Side-chain replacements in a minibinder against a CheW-like domain

The target, a CheW-like domain protein from Oceanospirillales: MSEDLKSEQQLASMLVPLTDSLLLVPGTVIAEIIGWQQPEPVEGKPDWYLGEVSWRGLKLPLVSFERAGNGTMKERAEETRLAIVNGISGKSELPFYALIIQGIPRTLRLSGRDVTASEQSAASEIIKMHVKASGATAAIPDLDKLEDLLTVNQ

The starting binder, 89 residues long: MKKIYGELVEEDGKKSIRSKSYDGDTITPEMEVDLAELAGLPEDNLKAVLILINVYLKQAKNPDQVLIKEAIKEILEERGIDYEELISN

Predicted structure:
């Protein structure tokens, strides 16, 4: 019985685990979750550009969202995964990229009352908004800004 | 490769934004949002939901995308919320 879940607002979403935080994104942003791959290093890149990884015959940039936001990323652990992200900014040179993540994303379907802007304002340039989502503290990333960073440094 | 389509639908006098993804013959519902209920959300909920909807719309290809953006603009203008901060690309 799901009478509390009105059909009027249903947003298929994922909570993506990072070192000390969660990202909230539409589920369609994530193309695939794959296991850890040691990235091939690339010289002359910022510390958030971890290198390149292989996925389905493509070489993709692997980035740390935490480091790109001037935070810290924990060391690789057993739970570490790569999230393959569908580029959303329409850049033909960046149809996909990879984020290092710290576990398996949790899927959820949100109604409008399940997600609320938080008054937390420790803003990073690549965070669009801090939120509470179904009781969890998370951040909605600014994927356009992240993708701009990626294409400037390619 | 999935294709994502958004549409503006009307059923029983209620208008909704609906988004589906298509992978061959497989159709997956991704989003369904009633516009009247969206317009009635508290501001902090409305802002968060609209940021998420905007990501869906950027991934979608469909003729209704313009109509959907105009409907969202009306909601934001009635509330005095800056559309460019939330919906712009």
């Amino acid at each position: 019985m799901s009478e509390d879940l009105k059909s009027e607002q249903q947003l298929a979403s994922m909570l993506v685990p990072l070192t000390d935080s969660l990202l909230l994104v539409p589920g369609t942003v994530i193309a695939e979750i794959i296991g850890w791959q040691q990235p091939e290093p690339v010289e002359g890149k910022p510390d958030w550009y971890l290198g390149e990884v292989s996925w389905r015959g493509l070489k993709l940039p692997l980035v740390s969202f935490e480091r790109a936001g001037n935070g810290t990323m924990k060391e690789r652990a057993e739970e570490t995964r790569l999230a393959i992200v569908n580029g959303i900014s329409g850049k033909s040179e960046l149809p996909f990229y990879a984020l290092i993540i710290q576990g398996i994303p949790r899927t959820l379907r949100l109604s409008g009352r399940d997600v609320t802007a938080s008054e937390q304002s420790a803003a990073s340039e690549i965070i669009k908004m801090h939120v509470k989502a179904s009781g969890a503290t998370a951040a909605i990333p600014d994927l356009d800004k992240l993708e701009d960073l990626l294409t400037v440094n390619q | 490769m999935k294709k994502i389509y958004g549409e503006l639908v009307e059923e029983d006098g209620k208008k909704s934004i609906r988004s589906k993804s298509y992978d061959g013959d497989t159709i997956t519902p991704e989003m369904e949002v009633d516009l009247a209920e969206l317009a009635g959300l508290p501001e902090d909920n409305l802002k968060a939901v609209l940021i998420l909807i905007n990501v869906y719309l950027k991934q979608a290809k469909n003729p209704d995308q313009v109509l959907i953006k105009e409907a969202i603009k009306e909601i934001l203008e009635e509330r005095g919320i800056d559309y460019e901060e939330l919906i712009s690309n």

The binder's third strand pairs with the target's backbone from Glu8 to Ala12. Its second helix runs from target Val115 and Ala117 across a largely nonpolar surface that includes target Pro26, Ile88 and Ile140. All structures and binding outcomes here are computed; none is measured.

Each variant is made from the template, meaning the best design so far, and compared with it. Residues belong to the binder unless assigned to the target.

Q: Glu30 and Glu32 pair with target Ala12 and Gln10, Lys47 grazes target Met129, and Val49 contacts target Gly112. Are Glu30Arg, Glu32Met, Lys47Phe and Val49Leu predicted to improve binding?

A: No, predicted binding is worse. The backbone pairing survives and Leu49 adds target Leu11 and Val115, but Val33 loses target Gln9 and Leu11. The larger leucine may crowd the neighbouring strand.

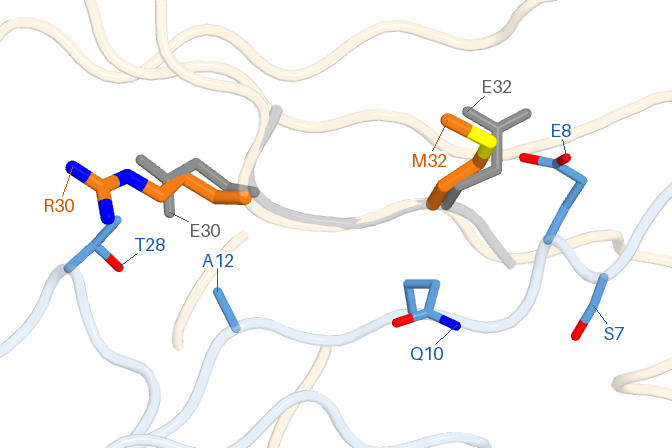
Glu30Arg and Glu32Met beside target Glu8, Gln10, Ala12 and Thr28, with old side chains gray, new ones orange and target residues blue. Here and below, any dashes link polar atoms that lie close in one sampled model; the description keeps to bonds found in a majority of the models.

Q: Strand residue Met31 rests on target Leu11, and first-helix Glu37 on target Glu8 and Gln9. Would the binder be expected to bind better or worse after Met31Ala and Glu37Asp?

A: Worse, apparently. Ala31 only brushes target Leu11, and Asp37 keeps just target Gln9. Shortening both may cost more packing than is repaid by retreating from the like-charged target Glu8.

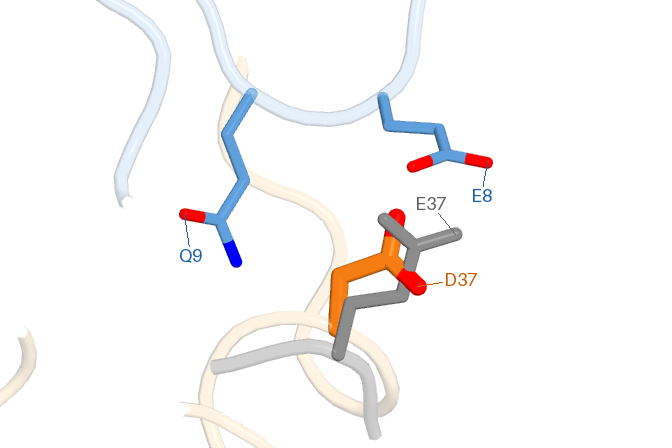
Glu37Asp beside target Glu8 and Gln9.

Q: Ser19 lies off the interface. On the second helix, Ile51 touches target Lys128, Met129 and Ile140, Val55 touches target Pro26 and Ile88, and Tyr56 meets target Pro26 and hydrogen-bonds to target Ala12. Is Ser19Asn, Ile51Ala, Val55Phe and Tyr56Trp a predicted gain, loss or neutral change?

A: A gain, and this variant becomes the template. Phe55 extends to target Val29, Ile140, Pro141 and Leu143. Trp56 adds target Leu11 and hydrogen-bonds to target Thr28, while Ala51 retains target Met129 and Ile140. The rings probably fill the nonpolar surface more fully, though no single replacement can be credited.

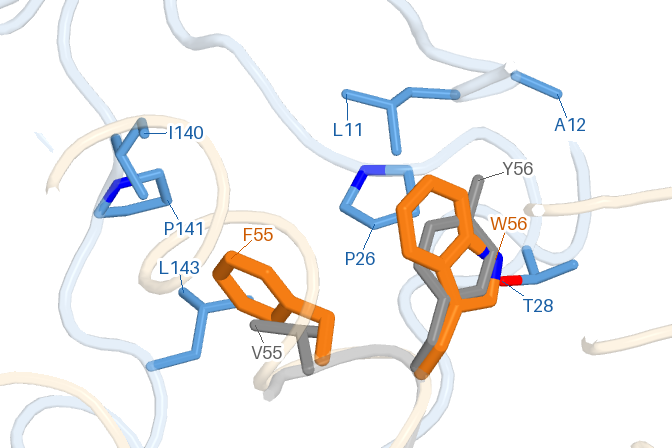
Val55Phe and Tyr56Trp among target Leu11, Pro26, Thr28, Ile140 and Leu143.

Q: Glu30 pairs with target Ala12, and Asn45 hydrogen-bonds to target Gly112, Val115 and Thr116. Lys47 skims target Ala117 and Met129, and Lys58 forms a salt bridge with target Asp144. Do Glu30Ser, Asn45Tyr, Lys47Val and Lys58Trp improve predicted recognition?

A: No, it worsens greatly, and no reliable bound arrangement emerges. There are no new contacts to read, but bulky rings plausibly suit neither the asparagine's hydrogen-bonding niche nor the lysine's acidic partner.

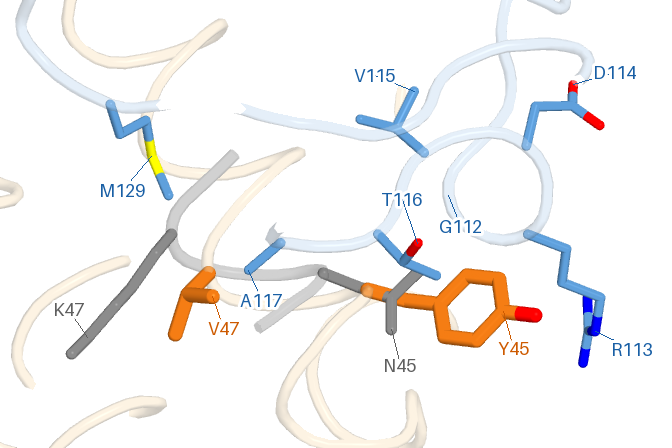
Asn45Tyr and Lys47Val near target Gly112, Val115, Thr116 and Met129.

Q: Besides pairing with target Ala12, Glu30 touches target Thr28, while loop residue Glu85 lightly meets target Lys128. Could Glu30Gln and Glu85Pro weaken the modelled interaction?

A: Unlikely; it should stay similar, and the template is unchanged. Gln30 keeps both contacts, as expected for a similarly shaped residue pairing through its backbone. Pro85 remains peripheral, and Ser88 loses a hydrogen bond to target Asp144 at little apparent cost.

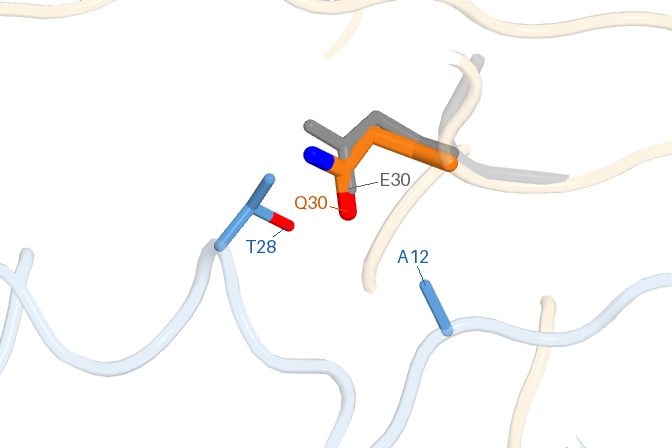
Glu30Gln beside target Ala12 and Thr28.

Q: In this template Met31 only grazes target Gln10 and Leu11, and Gly40, in the first helix, grazes target Arg113. Do Met31Ala and Gly40Ala hurt predicted binding?

A: No, they help, and both enter the template. Each alanine remains marginal, and Leu52 trades target Leu11 for target Ile140, so contacts explain little. Alanine may steady the helix better than glycine, and Met31 now has less packing to lose than when it was first replaced.

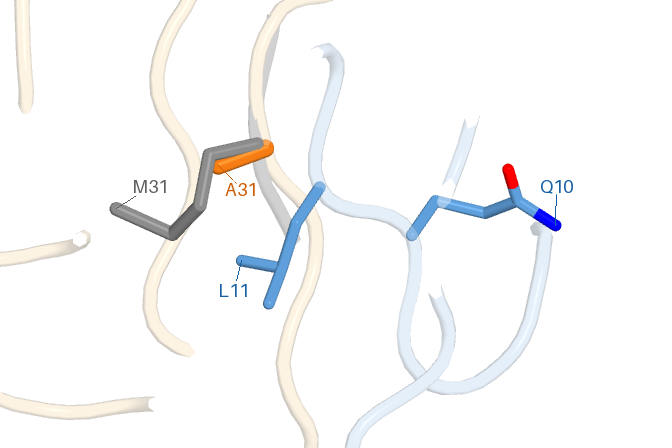
Met31Ala beside target Gln10 and Leu11.

Q: Glu11 has no lasting target contact, and Val33 brushes target Gln9 and Leu11. Phe55 fills the nonpolar patch, with Trp56 on target Leu11, Pro26 and Thr28. Do Glu11Asp, Val33Thr, Phe55Met and Trp56Lys improve computed binding?

A: No, they make it far worse. Met55 misses target Ile88, Ile140 and Leu143, Lys56 lacks the indole's hydrogen bond, and Glu30 unpairs from target Ala12. Flexible chains seem poor substitutes for the two rings.

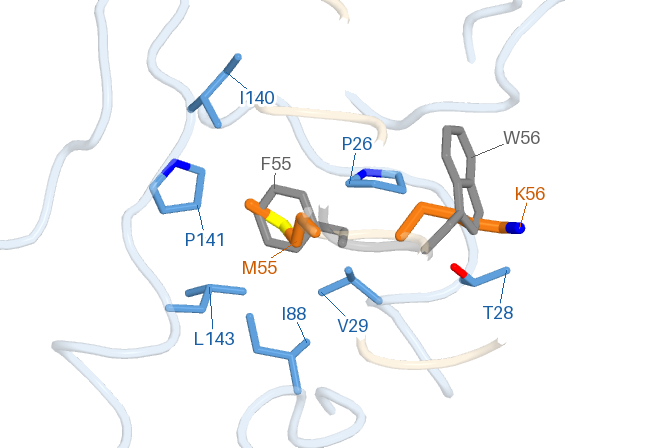
Phe55Met and Trp56Lys near target Pro26, Thr28, Ile88 and Leu143.

Q: Glu37 now hydrogen-bonds to target Gln9, and Asp44, early in the second helix, pairs with the backbone of target Ala117. Should binding be predicted better or worse after Glu37Asp and Asp44Asn?

A: Worse. Asn44 preserves the pairing, but Asp37 touches target Gln9 without bonding, and Glu85 and Ser88 lose hydrogen bonds to target Lys128 and Asp144. Aspartate's shorter reach may contribute, though the replacements are not separated.

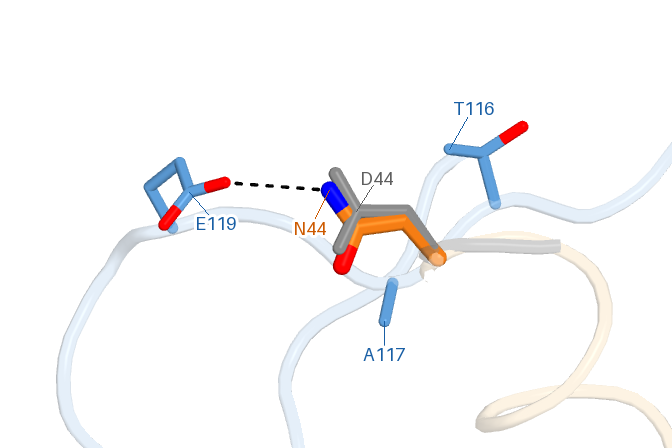
Asp44Asn near target Thr116, Ala117 and Glu119.

Q: First-strand Ile4 touches target Thr28, Ala31 skims target Leu11, Glu37 bonds to target Gln9, and Phe55 covers its patch. How should Ile4Thr, Ala31Thr, Glu37Asn and Phe55Trp be labelled for predicted binding: gain, loss or neutral?

A: A large loss. The threonines both touch the target, but Asn37 leaves it. Trp55 exchanges target Ile140 and Pro141 for target Asp142, and Glu30 unpairs. The larger ring may not seat where phenylalanine does.

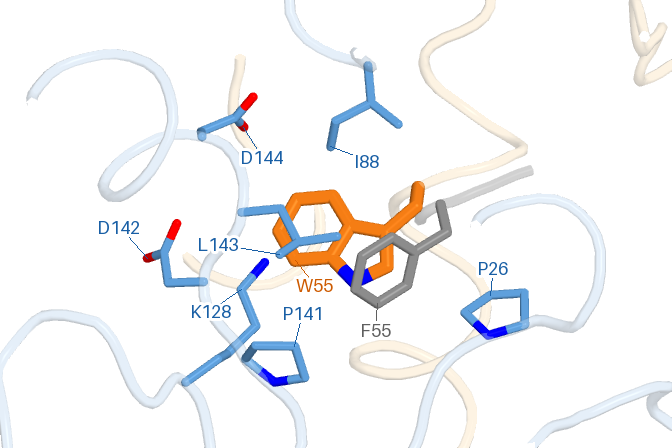
Phe55Trp among target Pro26, Ile88, Pro141, Asp142 and Leu143.

Q: Ile4 leans on target Thr28, and Phe55 spans from target Val29 to Leu143. Do Ile4Val and Phe55Ile confer better recognition in the prediction?

A: No, recognition worsens. Val4 keeps its contact, whereas Ile55 gives up target Val29, Ile140 and Pro141. That points to position 55, where a compact branched chain covers less than a flat ring.

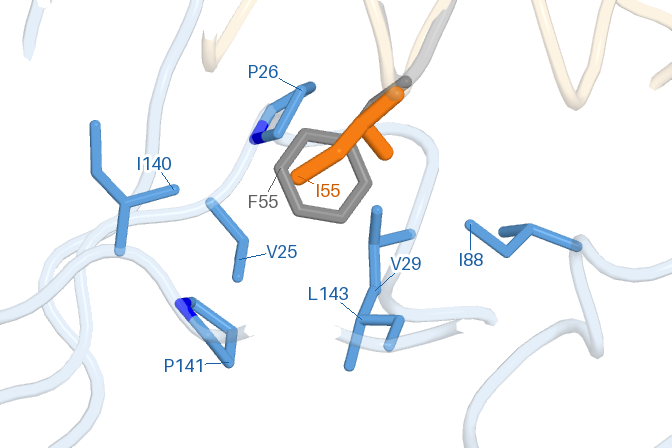
Phe55Ile among target Pro26, Val29, Ile88, Ile140 and Leu143.

Q: Leu38 brushes target Gln9, Asn45 bonds to target Gly112, Val115 and Thr116, Phe55 occupies the patch, and Lys58 pairs with target Asp144. Could Leu38Glu, Asn45Gln, Phe55Gln and Lys58Thr weaken the predicted interaction?

A: Yes, severely. Glu38 bonds to target Gly112, Gln45 to target Gly112 and Arg113, and Gln55 to target Pro141, all through the target's backbone. These bonds apparently cannot offset losing most of the ring's packing, the salt bridge and the Glu30 pairing.

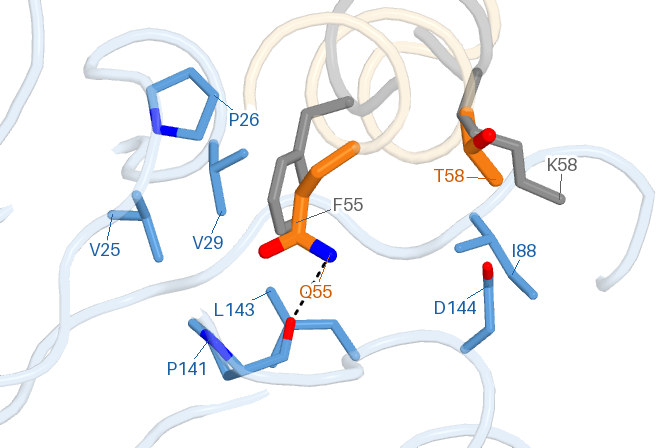
Phe55Gln and Lys58Thr near target Pro26, Ile88, Pro141 and Asp144.

Q: Glu37 bonds to target Gln9, and Ala51 sits against target Met129 and Ile140. Do Glu37Asp and Ala51Val hurt modelled binding?

A: No, it is essentially unchanged, so the template stands. Asp37 drifts off the target while Val51 adds target Lys128. Either the changes offset each other or both are minor; the Glu37 hydrogen bond does not look indispensable.

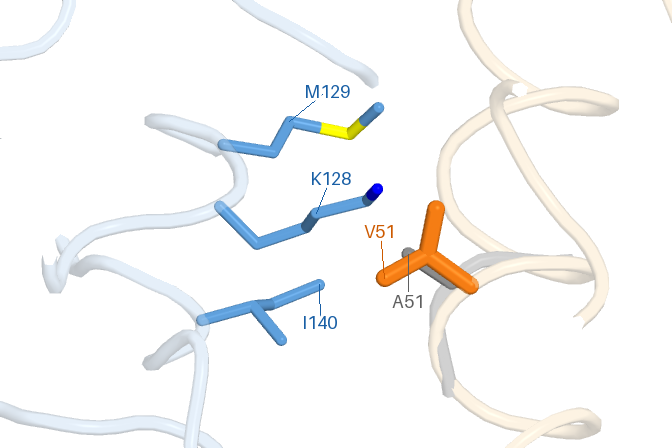
Ala51Val beside target Lys128, Met129 and Ile140.

Q: Glu30 and Glu37 bond to target Ala12 and Gln9. Helix residue Ala48 nestles against target Val115, Thr116 and Ala117, and Leu86 skims target Lys128 and Met129. Are Glu30Met, Glu37Pro, Ala48Val and Leu86Phe expected to improve binding?

A: No, the prediction is much worse. Met30 stays paired, Pro37 loses the hydrogen bond, and Phe86 makes no lasting contact. Val48 adds target Val131, but Leu41, Asn45 and Val49 each lose a contact. Valine may wedge the surfaces apart, and proline may disturb the first helix.

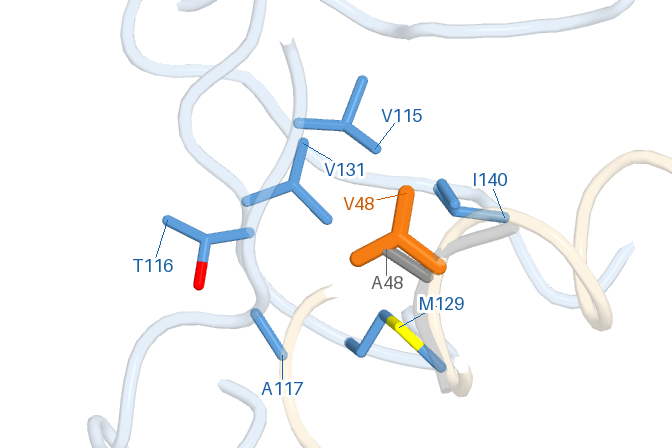
Ala48Val among target Val115, Thr116, Ala117 and Val131.

Q: Ile4 touches target Thr28, Ser16 is off the interface, Asn45 bonds around target Val115, and Phe55 fills the patch. Would predicted binding be better or worse after Ile4Asp, Ser16Ala, Asn45Gln and Phe55Leu?

A: Far worse. The binder shifts, Asp4 leaves the target, Gln45 makes no hydrogen bonds to it, and Leu55 holds only target Pro26, Ile88 and Leu143. Similar chemistry in a different shape seems insufficient at 45 and 55.

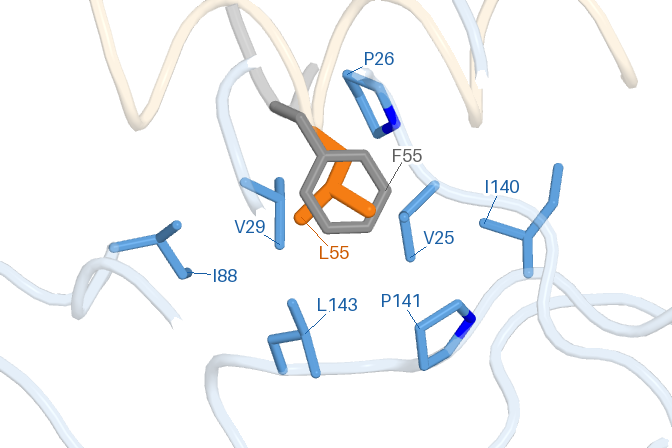
Phe55Leu among target Pro26, Val29, Ile88, Ile140 and Leu143.

Q: Pro29 grazes target Ala12 and Arg109, Val49 touches target Leu11 and Gly112, and Phe55 and Trp56 share target Pro26. Is Pro29Leu, Val49Ile, Phe55Leu and Trp56Tyr a gain, loss or neutral change in computed binding?

A: A large loss. Leu29 falls away, Ile49 loses target Leu11, Leu55 keeps only target Pro26, and Tyr56 touches target Thr28 without bonding. Glu30 unpairs again, suggesting that the aromatic pair helps hold the strand in place.

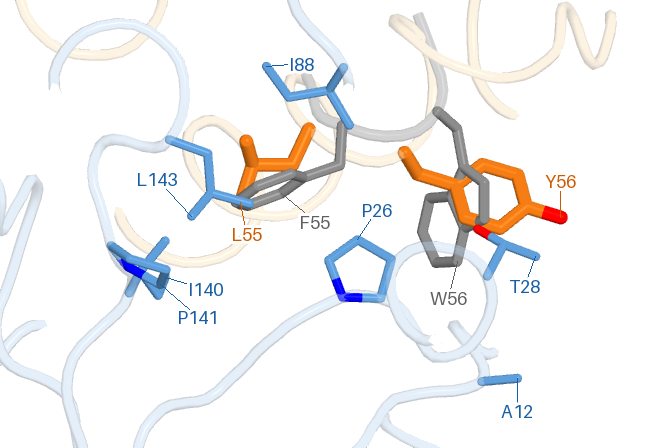
Phe55Leu and Trp56Tyr near target Ala12, Pro26, Thr28 and Ile88.

Q: Pro29 and Lys47 only skim target Arg109 and Met129 respectively, Asp44 pairs with target Ala117, and Ala48 lies against target Val115 to Ala117. Do Pro29Lys, Asp44Ser, Lys47Glu and Ala48Val improve modelled recognition?

A: No, it worsens. Lys29 and Glu47 stay peripheral, and Ser44 still bonds to target Ala117. Val48 again reaches target Val131 while Leu41, Asn45 and Val49 lose the same contacts as before, which strengthens the case for crowding.

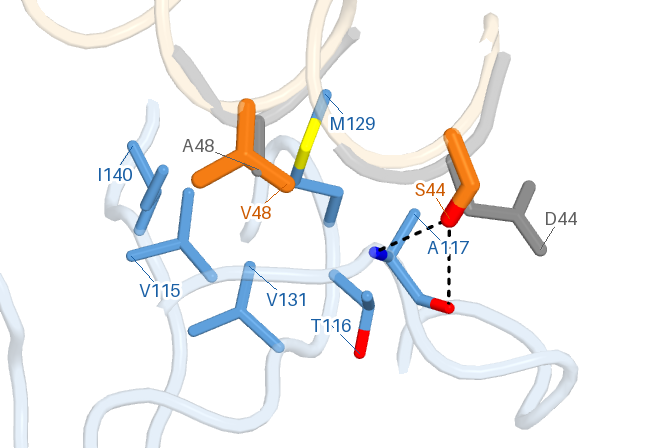
Ala48Val and Asp44Ser near target Val115, Thr116, Ala117 and Val131.

Q: Asn45 bonds to target Gly112, Val115 and Thr116, while Phe55 covers the patch. Could Asn45Tyr and Phe55Ile weaken the predicted interaction?

A: Yes, greatly. Tyr45 spreads over target Glu8, Leu110, Ser111, Gly112 and Val115 without hydrogen bonding, the binder shifts, and Ile55 retains only target Pro26. Phe55Ile costs less when paired with Ile4Val, so tyrosine probably adds to the damage.

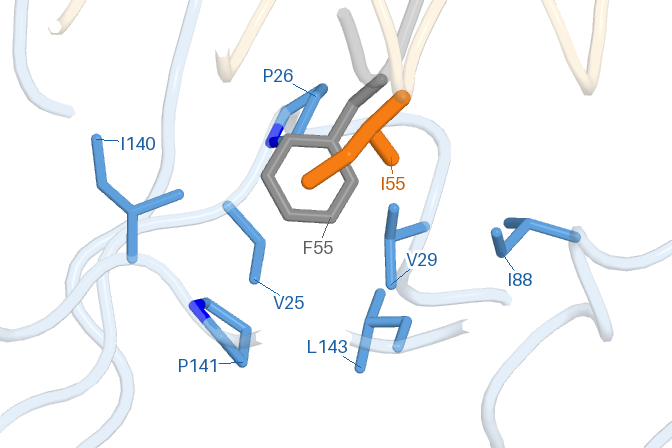
Phe55Ile near target Pro26, Val29, Ile88, Ile140 and Leu143.

The best design overall carries Ser19Asn, Met31Ala, Gly40Ala, Ile51Ala, Val55Phe and Tyr56Trp. It is predicted to bind far better than the start, through a confidently modelled interface.

Its sequence: MKKIYGELVEEDGKKSIRNKSYDGDTITPEAEVDLAELAALPEDNLKAVLALINFWLKQAKNPDQVLIKEAIKEILEERGIDYEELISN

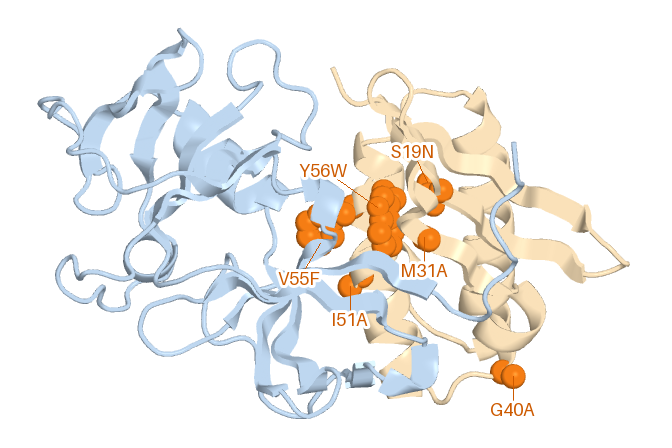
The final complex, with the target pale blue, the binder pale orange and side chains that differ from the start as orange spheres.

The predictions favor an interface carried by the binder's second helix. Position 55 suits phenylalanine, spanning target Pro26, Val29, Ile88, Ile140, Pro141 and Leu143. Position 56 suits tryptophan, which combines nonpolar packing with a hydrogen bond to target Thr28. Asparagine at 45 fits the polar groups of target Gly112, Val115 and Thr116. Alanine is favored at 48, while 51 accepts alanine or valine. Leu52 adds nonpolar packing, Lys58 supplies a positive partner for target Asp144, and Gln59 bonds to target Thr28. Positions 30, 32 and 44 bond through their backbones, so side-chain identity there appears less critical.

The predictions disfavor aliphatic, polar or larger residues at 55, longer or bulkier ones at 45, and branching at 48, although these replacements always come with others. Above all, they favor keeping the helix seated and the strand paired over adding contacts that displace either.